User: The target is a transcriptional regulator from Bacillaceae, possibly a single domain of it: MHNELTARQQDVLNALKKYMKENDGEAPSYRELGQELNWKSSSTVCGYLNKLKEAGYVTWREGRPRTLKVVKRRKKREAQLV

The starting design is a 65-residue minibinder: FIPRYRRIQANPRLRRAHQRLLNYIDRRFDEAERRNPNQSEEERERRRQRIQDEAIDRFKRRYFS

The predicted pose of the binder on its target:
């Protein structure tokens, strides 16, 4: 399936996945994620995270940045559906 | 800062402007690719960072200074 994400959306998703892989699944703060990306603006990180959420790639609890999770939605076909 | 993000979230007009900023950055990236088809990866990232930083600075000046 082709990637529907823009370049920066993909960069944010990749940075999040890398951080979590290197940190035993622990979510970064917005500041830590911005540092991974070498970006000056945490607000821009949050903006792209919202776009990723709208696209179904991530989720979190509002006001709680360390609750970021990568959504593992590929239609969840562990038991085969038609 | 986190306070700037909270102000963006609290105001629907500002939230839309911020979303338009991100969309604008992406369109500028596409334009830059079309105008510079033979650029190296290094040139591509430098150009993208410049586009992003300039757009963000303009947004901040308009809404936060």

Where do they meet?

Expert: The site is mostly helical, spanning the target's Thr6 to Asp11, Tyr30, and much of Leu37 to Lys51. Every structure and effect here is computed, with nothing measured in a lab.

User: What does mutating the binder's isoleucine 2 to serine do?

Expert: Ile2, in the opening loop, has no steady target contact. The mutation is predicted to strengthen binding and is kept. Ser2 rests against the target's Tyr30 and Ser42, and binder Phe1 gains contacts, although binder Tyr5 loses its hydrogen bond to target Asn50. A small polar residue may let the loop settle closer.

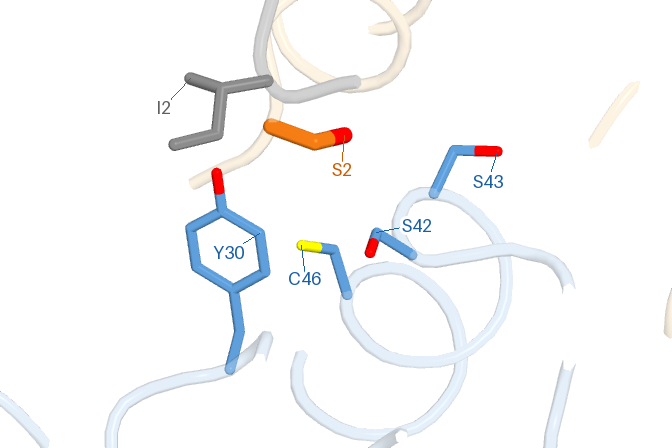
Isoleucine 2 to serine, with the old side chain gray, the new one orange, and target Tyr30, Ser42, Ser43 and Cys46 blue. Here and below, any dashes link polar atoms that lie close in one sampled model; the text goes by what most predictions agree on, which may be fewer bonds.

User: Building on that, what about aspartate 53 to arginine?

Expert: Asp53, in helix 3, forms a salt bridge with target Lys40. The predicted effect is strongly negative, so aspartate stays. The binder has no reliable placement, plausibly because attraction becomes repulsion.

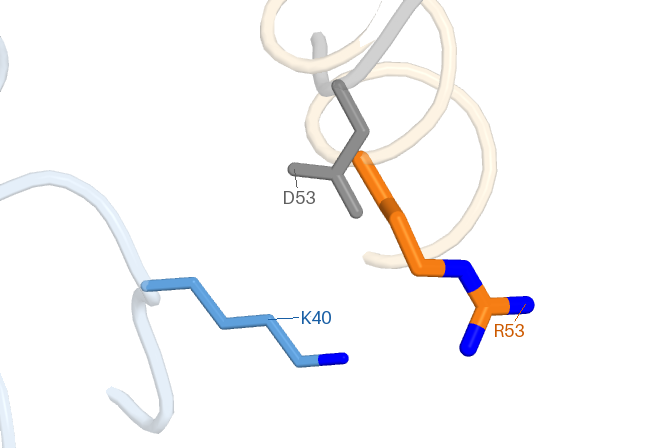
Aspartate 53 to arginine, beside target Lys40.

User: And phenylalanine 1 to serine?

Expert: Phe1 lies against the target's Cys46, Leu49 and Trp60. Predicted binding is essentially unchanged, and the candidate is set aside. Ser1 makes a backbone hydrogen bond with target Tyr30, perhaps offsetting the lost hydrophobic contact.

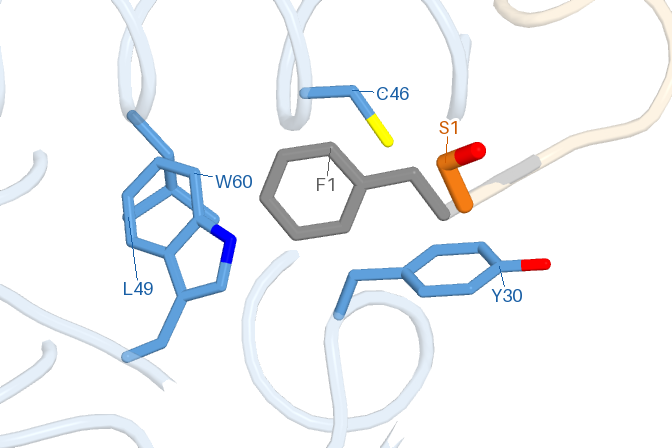
Phenylalanine 1 to serine, with target Tyr30, Cys46, Leu49 and Trp60.

User: How does glutamine 49 to tyrosine fare?

Expert: Gln49, in helix 3, hydrogen-bonds to the backbone of target Asn38. The modelled interface deteriorates sharply, so glutamine remains. No dependable arrangement emerges; the bulky ring may not fit where the amide does.

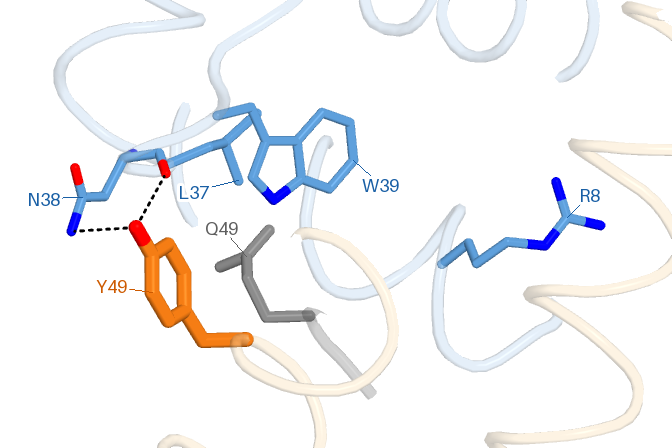
Glutamine 49 to tyrosine, near target Arg8, Leu37, Asn38 and Trp39.

User: What about aspartate 26 to threonine?

Expert: Asp26, in helix 2, touches and hydrogen-bonds to target Thr6. This candidate is predicted to bind far worse and is dropped. Its docking is uncertain, but neutral, branched threonine probably cannot stand in for the carboxylate.

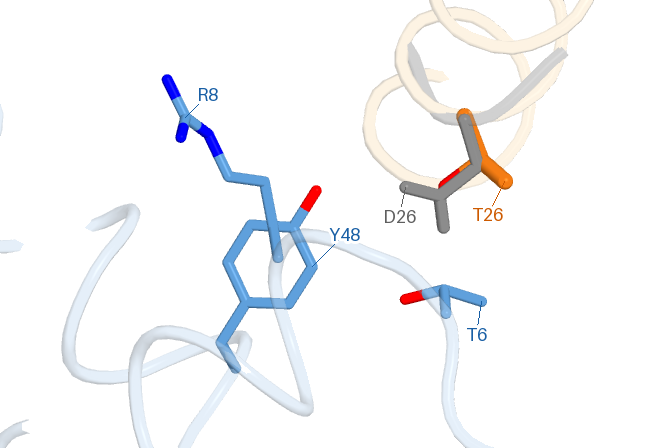
Aspartate 26 to threonine, overlaid on the earlier pose with target Thr6, Arg8 and Tyr48.

User: And arginine 48 to alanine?

Expert: Arg48, in helix 3, only grazes the target's Ala7 and Arg8. The mutation is expected to enhance affinity and joins Ser2 in the best design so far. Ala48 hardly reaches Arg8, but binder Asp26 gains a hydrogen bond to target Gln9 and contact with target Tyr48, while binder Asp53 loses its packing against target Lys40. Removing a bulky positive charge near Arg8 may help helix 2 settle.

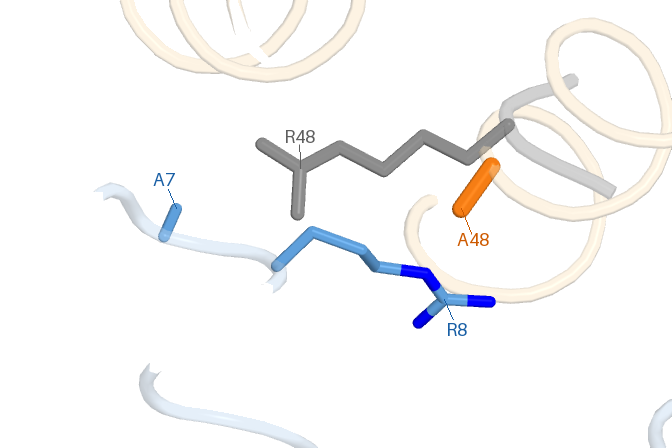
Arginine 48 to alanine, beside target Ala7 and Arg8.

User: What happens with phenylalanine 29 to isoleucine?

Expert: Phe29, in helix 2, leans on the target's Ala7 and Arg8. The modelled interface improves greatly, and the mutation carries forward. Ile29 keeps the Arg8 contact, and binder Gln49 switches its hydrogen bond from target Asn38 to Arg8. The smaller hydrophobic group may leave room for that pairing.

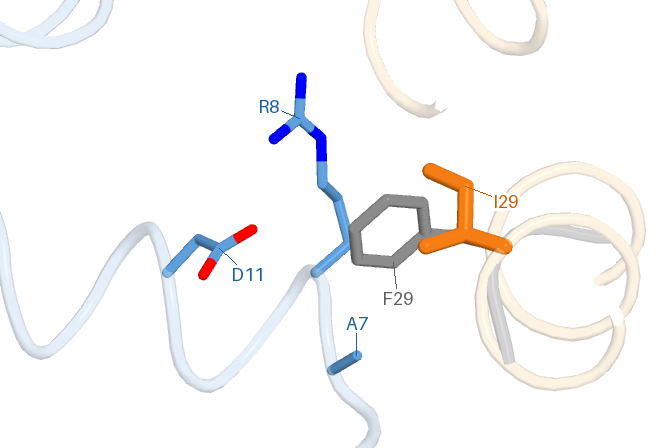
Phenylalanine 29 to isoleucine, with target Ala7, Arg8 and Asp11.

User: What about aspartate 26 to histidine?

Expert: Asp26 now hydrogen-bonds to the target's Thr6, Gln9 and Tyr48. Histidine is predicted to weaken binding severely and is not kept. The binder finds no convincing position, suggesting that a ring cannot reproduce this network.

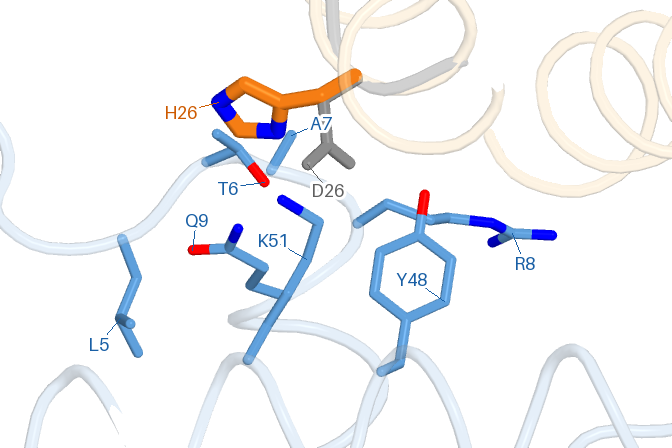
Aspartate 26 to histidine, overlaid on the earlier pose near target Thr6, Gln9, Tyr48 and Lys51.

User: And phenylalanine 1 to serine on the current design?

Expert: Phe1 still contacts the target's Cys46, Leu49 and Trp60. This time the predicted effect is positive, and Ser1 is adopted. It only brushes target Tyr30 and Cys46, so the contacts do not explain the gain. Its effect seems to depend on the intervening mutations.

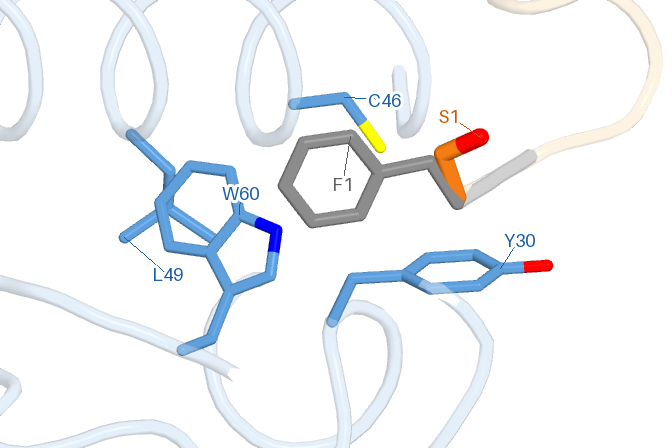
Phenylalanine 1 to serine, near target Tyr30, Cys46, Leu49 and Trp60.

User: How about aspartate 26 to glutamine?

Expert: Besides its hydrogen bonds, Asp26 now has a salt bridge to target Lys51. Glutamine is expected to reduce affinity greatly, so aspartate stays. The complex is poorly defined. As with threonine and histidine, the likely loss is a compact, negatively charged hydrogen-bond acceptor.

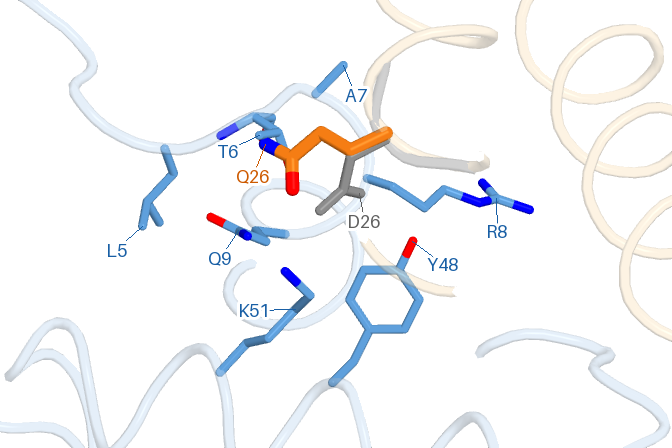
Aspartate 26 to glutamine, superimposed on the earlier pose with target Thr6, Gln9, Tyr48 and Lys51.

User: What does glutamate 33 to tryptophan do?

Expert: Glu33, in helix 2, just skims target Ala7. The candidate is predicted to bind worse and is discarded. Trp33 presses against Ala7, but binder Asp26 loses its bond to target Gln9, and binder Asp30 loses its hold on target Thr6 and Ala7. The large ring may nudge the helix away.

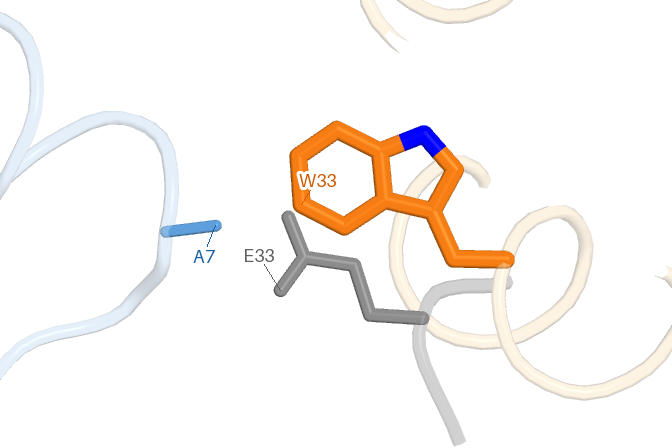
Glutamate 33 to tryptophan, beside target Ala7.

User: And glutamate 33 to glutamine?

Expert: Glu33 again offers only that light touch on target Ala7. The predicted effect is neutral, so glutamate remains. Gln33 makes the same marginal contact, suggesting that charge matters little here.

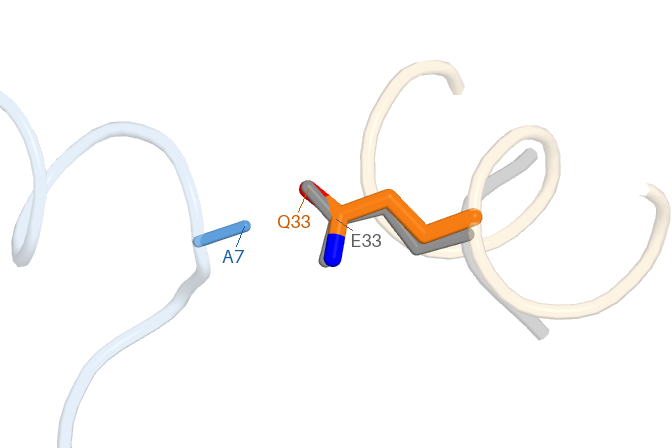
Glutamate 33 to glutamine, beside target Ala7.

User: What about aspartate 30 to tyrosine?

Expert: Asp30, in helix 2, sits against target Thr6 and hydrogen-bonds to the backbone of target Ala7. Tyrosine is predicted to weaken binding drastically and is left out. No trustworthy placement results, possibly because the ring crowds the backbone and forfeits that bond.

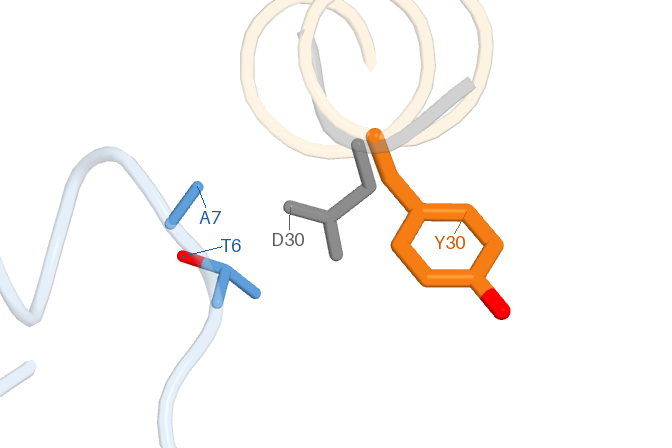
Aspartate 30 to tyrosine, overlaid on the earlier pose with target Thr6 and Ala7.

User: How does arginine 44 to histidine fare?

Expert: Arg44, in helix 3, forms a salt bridge with target Asp11, despite lying near the target's positive Arg8. The modelled interface deteriorates badly, so arginine stays. The new geometry is uncertain, but histidine probably lacks the reach and charge for that bridge.

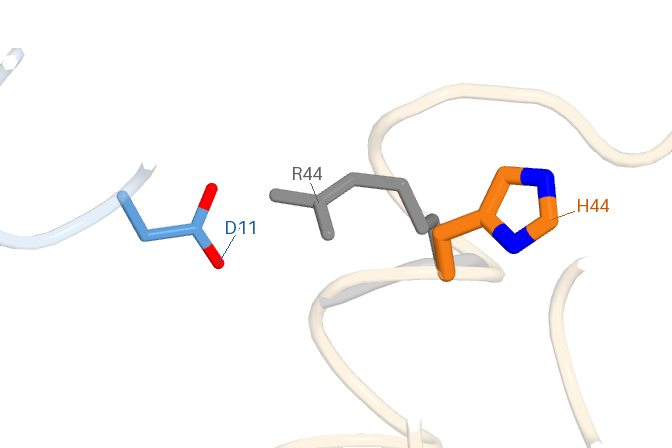
Arginine 44 to histidine, with target Asp11.

User: And alanine 48 to glutamate?

Expert: Ala48 makes only glancing contact with target Arg8. This candidate is predicted to bind much worse, and alanine is retained. Glu48 forms a salt bridge with Arg8 but approaches the target's negative Asp11, and binder Asp26 and Asp30 lose the same contacts as with Trp33. Since alanine beats both arginine and glutamate, small size may matter more than charge.

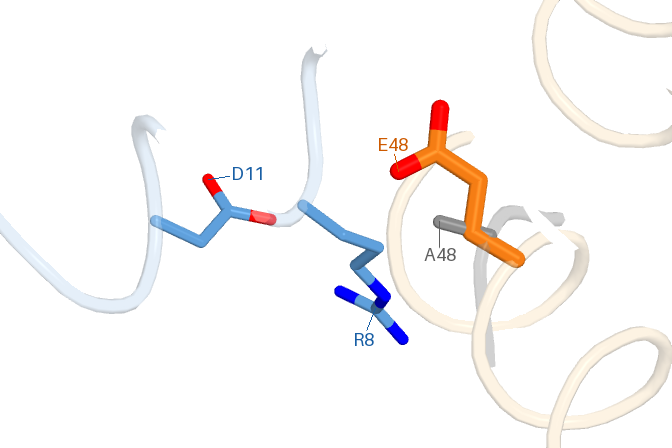
Alanine 48 to glutamate, near target Arg8 and Asp11.

User: What about glutamine 49 to asparagine?

Expert: Gln49 hydrogen-bonds to target Arg8. Expected affinity stays about level, and glutamine is kept. Asn49 preserves the bond, while binder Glu45 loses both its salt bridge to Arg8 and its unfavorable proximity to target Asp11. Unlike tyrosine, either amide appears to fit.

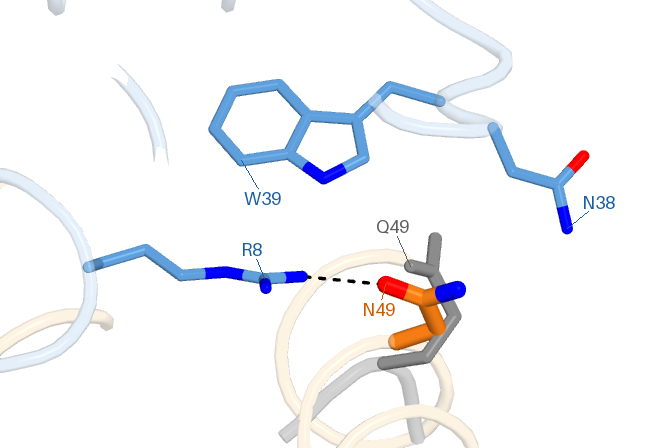
Glutamine 49 to asparagine, with target Arg8, Asn38 and Trp39.

User: Which design is best overall?

Expert: The one combining Ser1, Ser2, Ile29 and Ala48, which is predicted to bind far better than the start: SSPRYRRIQANPRLRRAHQRLLNYIDRRIDEAERRNPNQSEEERERRAQRIQDEAIDRFKRRYFS

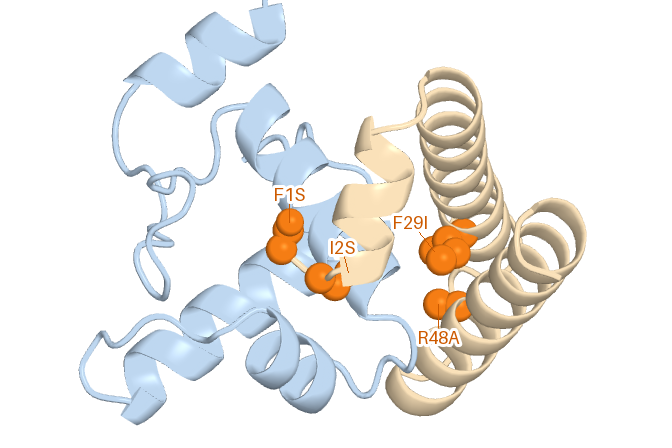
The final complex, with the target pale blue, the binder pale orange, and side chains that differ from the start as orange spheres.

User: So what does this target want from a binder?

Expert: The predictions favor short acidic side chains on helix 2: Asp26 for the target's Thr6, Gln9, Tyr48 and Lys51, and Asp30 for its Ala7 backbone. On helix 3 they favor complementary charges, with Arg44 facing target Asp11 and aspartate rather than arginine at 53, near target Lys40.

Around the target's Arg8, they favor isoleucine over phenylalanine at binder position 29, an amide at 49 and a small residue at 48. Serines suit the opening loop, though the benefit at position 1 depends on context. The binder's Tyr5, Leu22 and Ile56 supply packing along the target helix from Ser43 to Lys51, but no candidate tests them.

The predictions argue against replacing Asp26 or Arg44, placing large aromatic rings at 30, 33 or 49, or putting a long charged side chain at 48, even one that gains a salt bridge.